Researcher: A lone phenylalanine sits among the leucines, valines and glutamates of this site, on a BadM/Rrf2 family transcriptional regulator from Aminomonas paucivorans.

The target sequence: MAHVMNLTETLSLAFHSMVYLAERRGPRPCSAREIGDHFGATEPLVTKTLQRLLRTGLIRSCKGPGGGYSLVVPPEEVSLLSIAEAVEGPLKSQGCALKGCNRPPCPVKGLVDAVTERVSQELASKTLAELVECFHGEEETATECTLKHRRRRKKAA

The starting binder, a 65-residue miniprotein: WIFYLQLIIALRAHKAETEEELEAAEEEAESLINLVFALTGESATSFKRWARRRFRRRRRRLRRQ

This is the structural model for those sequences.
Amino acid sequence: MAHVMNLTETLSLAFHSMVYLAERRGPRPCSAREIGDHFGATEPLVTKTLQRLLRTGLIRSCKGPGGGYSLVVPPEEVSLLSIAEAVEGPLKSQGCALKGCNRPPCPVKGLVDAVTERVSQELASKTLAELVECFHGEEETATECTLKHRRRRKKAA
Amino acid sequence: WIFYLQLIIALRAHKAETEEELEAAEEEAESLINLVFALTGESATSFKRWARRRFRRRRRRLRRQ
Repeated sequence: MAHVMNLTETLSLAFHSMVYLAERRGPRPCSAREIGDHFGATEPLVTKTLQRLLRTGLIRSCKGPGGGYSLVVPPEEVSLLSIAEAVEGPLKSQGCALKGCNRPPCPVKGLVDAVTERVSQELASKTLAELVECFHGEEETATECTLKHRRRRKKAA
Repeated sequence: WIFYLQLIIALRAHKAETEEELEAAEEEAESLINLVFALTGESATSFKRWARRRFRRRRRRLRRQ
């Protein structure tokens, strides 16, 4: 099935939110507002994103004072593919973007399938724990948007 | 597709623990970049420049030990 959801912002937020929750693995859940304030995203977008992640069983919501969201599954057991699919649905359903092409032996479709398979395999083989370590060791460069939005540090020198 | 590619490259560069592993990761990244950008029809030049900086930074870290 083709998917209408191709929101890069939502996808980026999902991965960043999962990293955020993994870094704060403890008894305290994190609110959607807290996550939104940290990444500069609107609370409705964060909430929508987290609700998709809830459906996977990777996180849970907690009620009451100090309620919010917390990671349920150990980061080393969370594949990056599961996060991507929570947002976009199965990646293998992303076929050729050219809707009008109906030639069965299509070289372009073959290329699309190869790219999709390779990307899916890469995401399935990597874990949230690995992503957390990557972000920790390269905080300012792992989030390239941060460098483009946060030039204050270099100009202050 | 670009977001996934950036994520995969960053993870592969970070995971490499030797210069040999880093070179292998860089070669695989180049192959994947060429494949993805062949699909989009866009020039990979800026993206390859970004990727090369990433691997260069990791290489420097490995050499510091």

How does the binder meet that ring, the target's F15?

Modeller: Binder F3 and L7 rest against it. The binder's first helix runs along a nonpolar surface toward target E130 and E133, its second covers L111 and V115, and its third approaches E138. All structures and outcomes here are computed, with none tested by experiment.

Researcher: Take the binder edits F3M/K15T/L35Y. F3 touches target L11, S12 and F15, K15 pairs with E130, and L35 meets L111, A114 and V115. What happens to affinity?

Modeller: Predicted affinity decreases, so the parent sequence stays. No reliable bound arrangement emerges. Losing a ring or a salt bridge could be responsible, as could the bulky tyrosine.

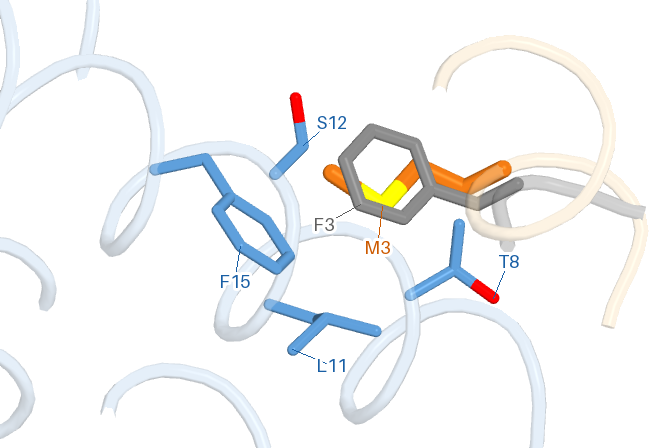
F3M beside target L11, S12 and F15, with the old side chain gray, the new one orange and target residues blue. The close-ups each come from a single predicted structure, whose polar contacts are dashed; only those that persist from model to model count as bonds in the text.

Researcher: Is W1M/K15R an upgrade? W1 covers target V115, T116 and V119, and K15 has its E130 bridge.

Modeller: Yes, a predicted upgrade, and it becomes the parent sequence. M1 touches only V119, while R15 keeps the bridge despite nearing the target's positive K126. Binder L7 loses target L80 and L131. These contacts don't explain the gain.

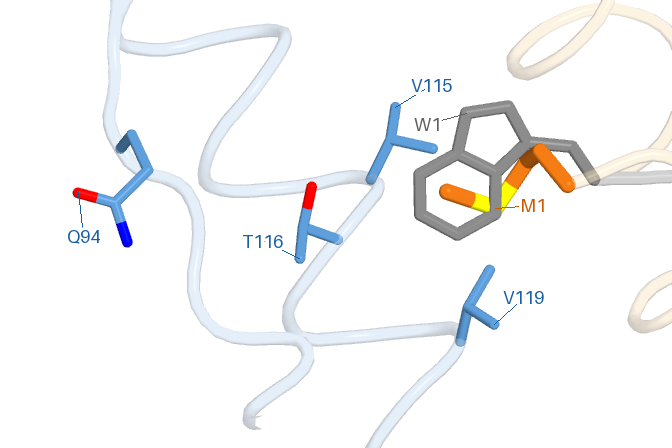
W1M with target V115, T116 and V119.

Researcher: Is F3Q/Y4F/R64Y worse? F3 lies against target F15, and Y4 sits among L11, A84, L91, V119 and L123, hydrogen bonding to E88. R64 has no lasting contact.

Modeller: Yes, it is predicted to be far worse, with no dependable placement, and is dropped. Glutamine probably suits the nonpolar patch poorly. Phenylalanine also gives up the E88 bond, but the effects can't be separated.

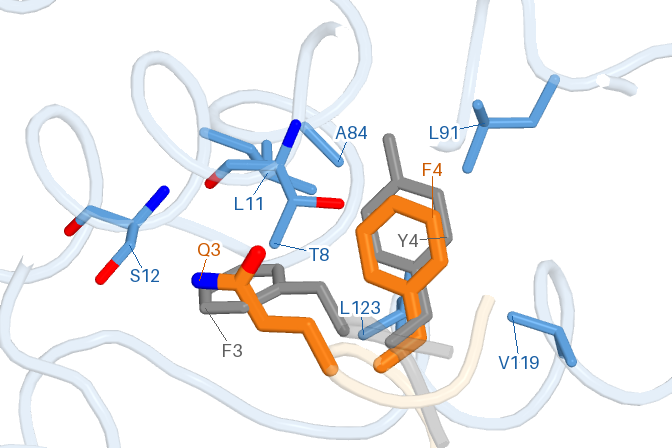
Y4F and F3Q with target L11, S12, A84, L91, V119 and L123.

Researcher: Does I8V/R57H damage binding? I8 contacts target V119 and E122, and R57 pairs with E138.

Modeller: It does; predicted binding suffers, and the parent sequence stands. The binder's position becomes uncertain. Valine may fill the space less well, and the mostly neutral histidine is a weak partner for glutamate.

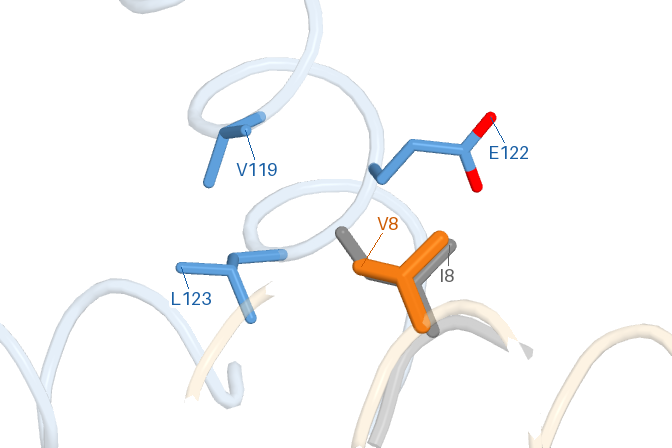
I8V with target V119, E122 and L123.

Researcher: How does Y4L/L11M/R57A affect affinity? Y4 occupies its pocket beside target E88, binder L11 touches K126, E130, L131 and C134, and R57 bridges to E138.

Modeller: There is no discernible predicted effect, so nothing is carried forward. L4 meets target L11, F15 and L123, M11 adds L80, and A57 makes no contact. The E88 bond and this E138 bridge seem dispensable, unless the new packing compensates.

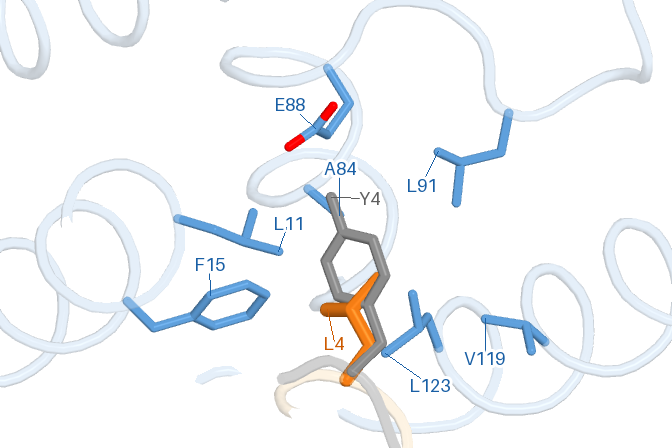
Y4L with target L11, F15, E88 and L123.

Researcher: Is L11Y/H14Y/E42V an upgrade? Binder L11 lies by target L131 and C134, H14 touches E133 and C134, and E42, in a loop, has no regular partner.

Modeller: No, it's a large predicted downgrade and is set aside. No convincing complex forms. Two tyrosines a turn apart may crowd the target's helix.

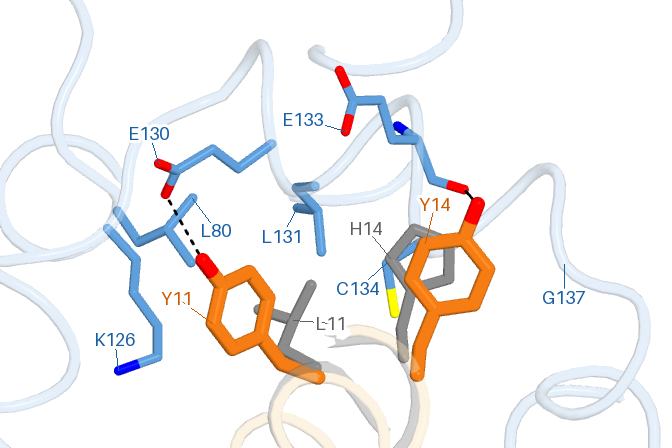
L11Y and H14Y with target E130, L131, E133 and C134.

Researcher: Is I2R/R61N worse? I2 has no stable contact, while R61 pairs with target E138 and touches T141.

Modeller: No, it is predicted to be equivalent, and the parent sequence remains. R2 finds no partner and N61 only grazes E138, suggesting that this bridge contributes little.

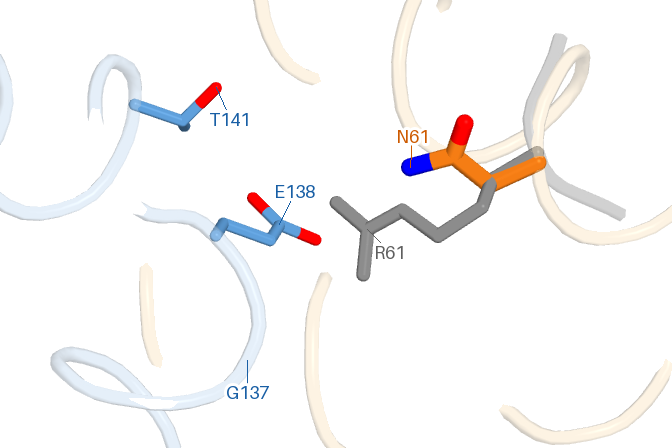
R61N with target G137, E138 and T141.

Researcher: Does F3Y/Q6R/R12S damage binding? F3 meets target L11, S12 and F15, and Q6 has no consistent contact. R12 pairs with E122 but lies near R118 and K126.

Modeller: It doesn't; predicted binding improves, making this the parent sequence. Y3 keeps the ring's contacts, R6 has no steady partner, and S12 just brushes E122 and K126. Binder I8 gains target L123. Removing a positive charge from between two others may outweigh the lost bridge, though no edit is isolated.

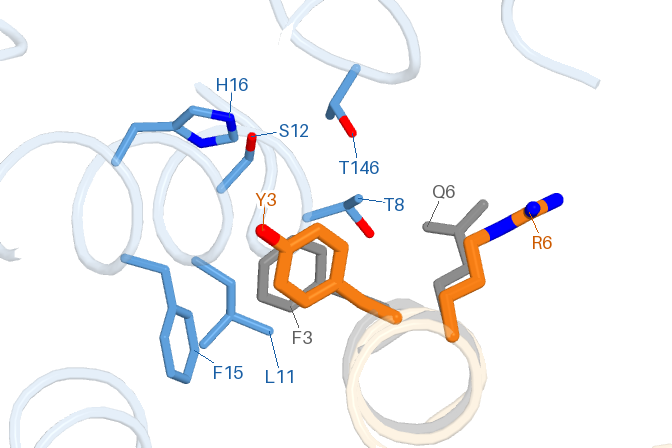
F3Y and Q6R with target L11, S12, F15 and H16.

Researcher: What does L11W/R61K do to affinity? Binder L11 touches target L80, K126, E130, L131 and C134, and R61 pairs with E138.

Modeller: Predicted affinity falls sharply, without a trustworthy pose, and the variant is discarded. Lysine keeps the charge at a position that tolerated asparagine, so the likelier cause is tryptophan overfilling the space at 11.

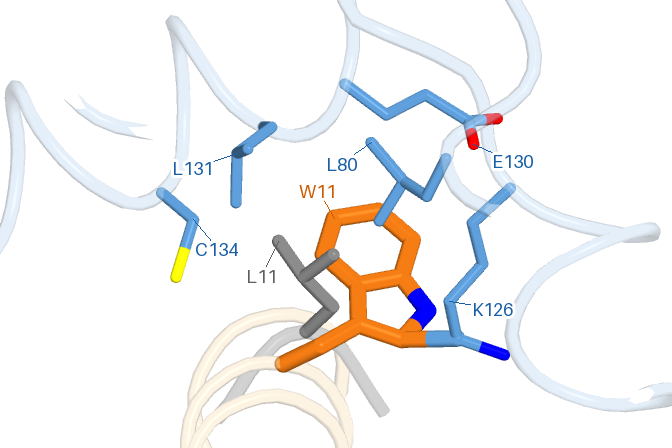
L11W with target L80, K126, E130, L131 and C134.

Researcher: Is L11V/H14R/L39V an upgrade? Binder L11 has those same neighbours, H14 touches target C134, and L39 covers L111, V112 and V115.

Modeller: Yes, a large predicted upgrade, and the new parent sequence. V11 retains K126, E130 and L131, R14 adds a salt bridge to E133 while touching C134, and V39 keeps leucine's partners. Binder M1 also reaches T116, and R57 pairs with E138. Smaller side chains may let the helices settle while arginine complements the acidic edge, but the credit belongs to the set.

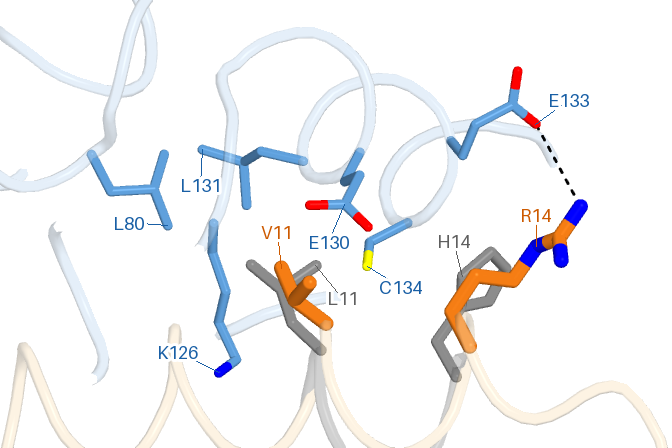
L11V and H14R with target K126, E130, L131, E133 and C134.

Researcher: Is R14L/R15L worse? R14 bridges to target E133. R15 bridges to E130 and hydrogen bonds to the backbone of S125, close to K126.

Modeller: Yes, far worse in the prediction, so both arginines stay. L14 touches E133 and C134, and L15 touches E130, but the bridges and backbone bond are gone. Covering these glutamates apparently cannot replace pairing with them.

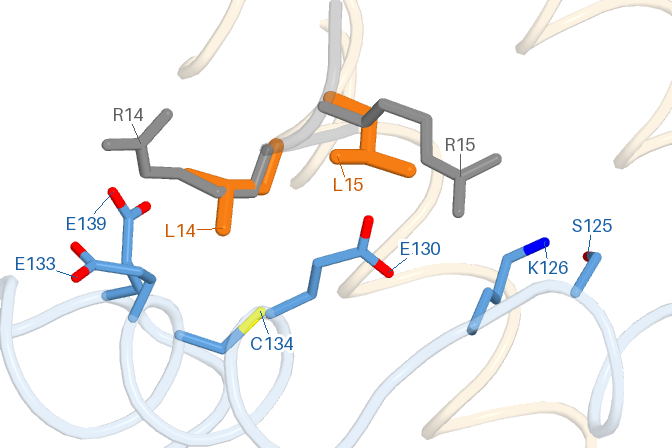
R14L and R15L with target S125, E130, E133 and C134.

Researcher: Does E28D/A29L damage binding? In the second helix, E28 skims target R118 and A29 has no persistent contact.

Modeller: It doesn't; predicted binding is stable, and the parent sequence is kept. D28 pairs with R118 but approaches the negative E122, L29 grazes R118, and binder R57 loses its E138 bridge. The gains and losses may cancel.

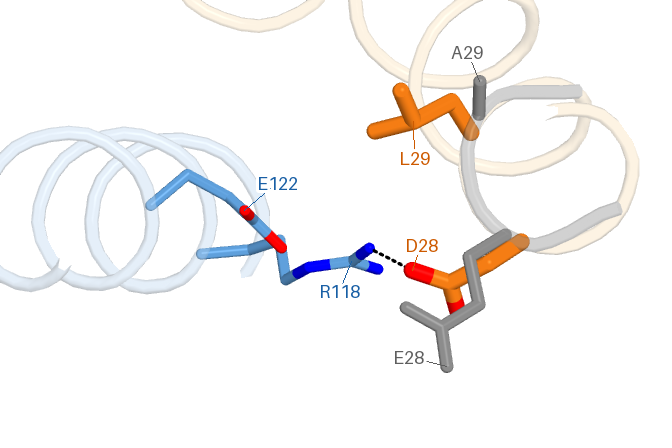
E28D and A29L with target R118 and E122.

Researcher: How does A10Y/R15H/L35P affect affinity? A10 lightly touches target C134 and T141, R15 holds E130 and S125, and L35 brushes V115.

Modeller: Predicted affinity decreases, and the edits are dropped. Y10 and P35 make only glancing contacts. H15 touches E130 without the bridge or the S125 bond. Binder E28 and S31 engage target R118, but R57 loses its bridge. The weaker pairing at 15 is a plausible cause, as is proline straining the second helix.

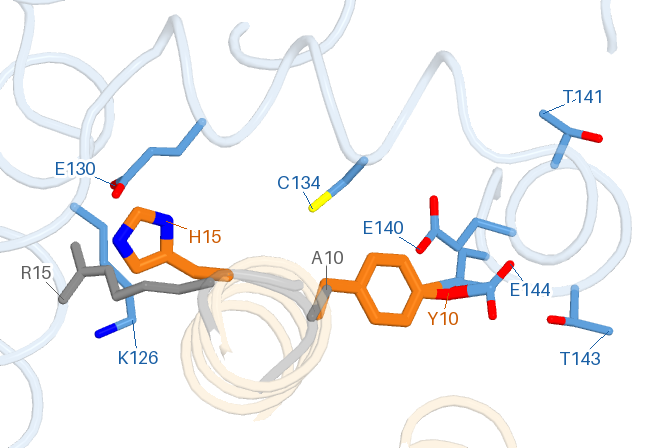
R15H and A10Y with target K126, E130, C134 and T141.

Researcher: Is A10L/V11L/L35F an upgrade? A10 is at the fringe by target C134, V11 meets K126, E130 and L131, and L35 skims V115.

Modeller: No, it's a large predicted downgrade and isn't kept. L10 makes faint contacts, binder L11 trades L131 for C134, and F35 reaches L111 and V115. Binder S12 bonds to K126, and R54 pairs with E144 as R57 loses its bridge. Three enlargements may shift the fit despite the added contacts.

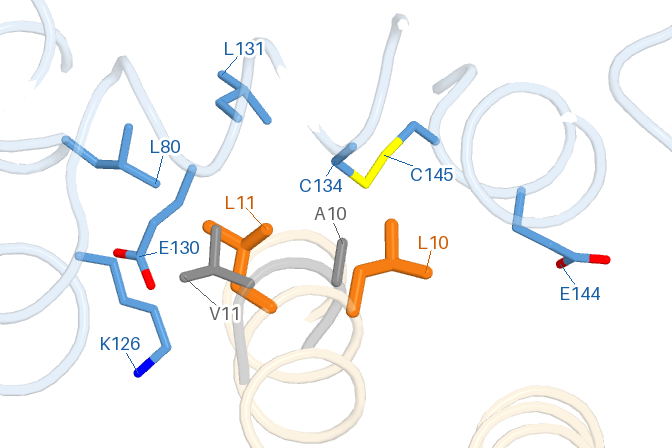
V11L and A10L with target K126, E130, L131 and C134.

Researcher: Is V36S/R61P worse? V36 lightly contacts target V115 and V119, and R61 pairs with E138.

Modeller: Yes, it is predicted to be worse, leaving the parent sequence unchanged. S36 only brushes V115, P61 has no partner, and binder M1 loses T116. Since asparagine was tolerated at 61, helix disruption or the polar serine seems a likelier cause than the missing bridge.

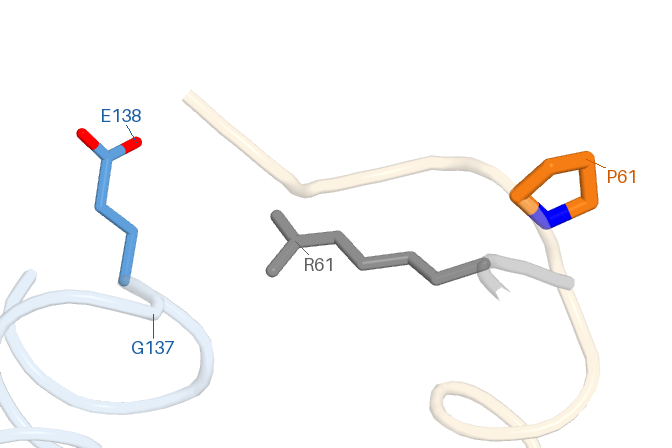
R61P with target G137 and E138.

Researcher: Does Y4L/A10I damage binding? Y4 touches target L11, F15, A84, L91, V119 and L123 and bonds to E88. A10 grazes C134 and T141.

Modeller: It doesn't; predicted binding holds steady, and the parent sequence stays. L4 retains L11, F15, A84 and L123, while I10 sits more firmly on C134 and T141. Again, nonpolar packing seems able to stand in for the E88 bond.

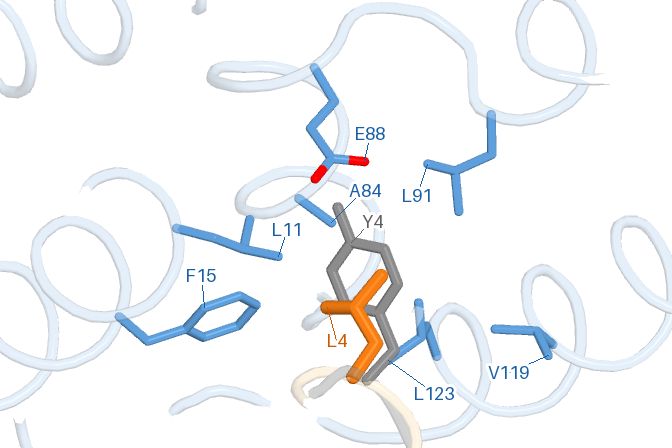
Y4L with target L11, F15, A84, E88 and L123.

Researcher: What does R6L/A10D/R15S do to affinity? R6 skims target T143 and E144, A10 skims C134 and T141, and R15 holds E130 and S125.

Modeller: Predicted affinity drops steeply, so it is not adopted. L6 touches A142, D10 bonds to that residue's backbone, and S15 keeps just a hydrogen bond to E130. Binder I8 loses V119, and R57 loses its bridge. Removing two positive charges and adding a negative one probably suits this acidic region badly.

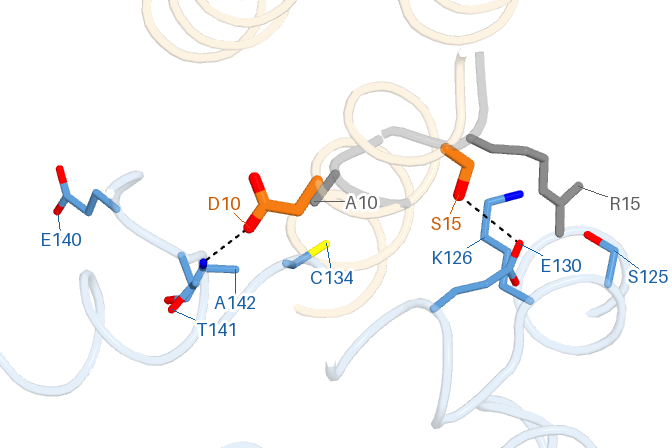
R15S and A10D with target S125, E130, C134 and A142.

Researcher: Which design is best overall?

Modeller: The one carrying W1M/F3Y/Q6R/L11V/R12S/H14R/K15R/L39V, predicted to bind far better than the start, with a confidently modelled interface.

Its sequence: MIYYLRLIIAVSARRAETEEELEAAEEEAESLINLVFAVTGESATSFKRWARRRFRRRRRRLRRQ

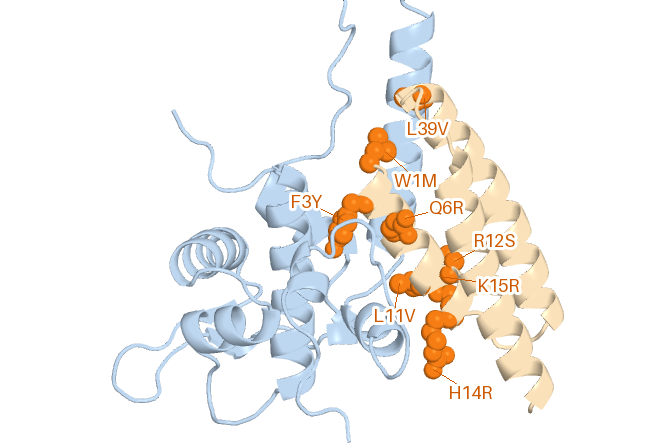
The final complex, with the target pale blue, the binder pale orange and side chains that differ from the start as orange spheres.

Researcher: What does this target want from a binder?

Modeller: The predictions favor a nonpolar face on the first helix: an aromatic at 3 against target F15, tyrosine or leucine at 4 by target L11 and L123, leucine at 7, isoleucine at 8 by V119, and a compact valine at 11 by L131. Methionine at 1 and valine at 39 cover the patch from L111 to V119. Arginines at 14 and 15 suit E133 and E130, and a small neutral residue suits 12, near R118 and K126. The third helix's bridges to E138 appear secondary.

Because the edits came in groups, these preferences are inferences. The predictions argue against large rings at 11, removing the ring at 3 or the positive charge at 15, placing proline in the helices, and adding negative charge near the target's acidic stretch.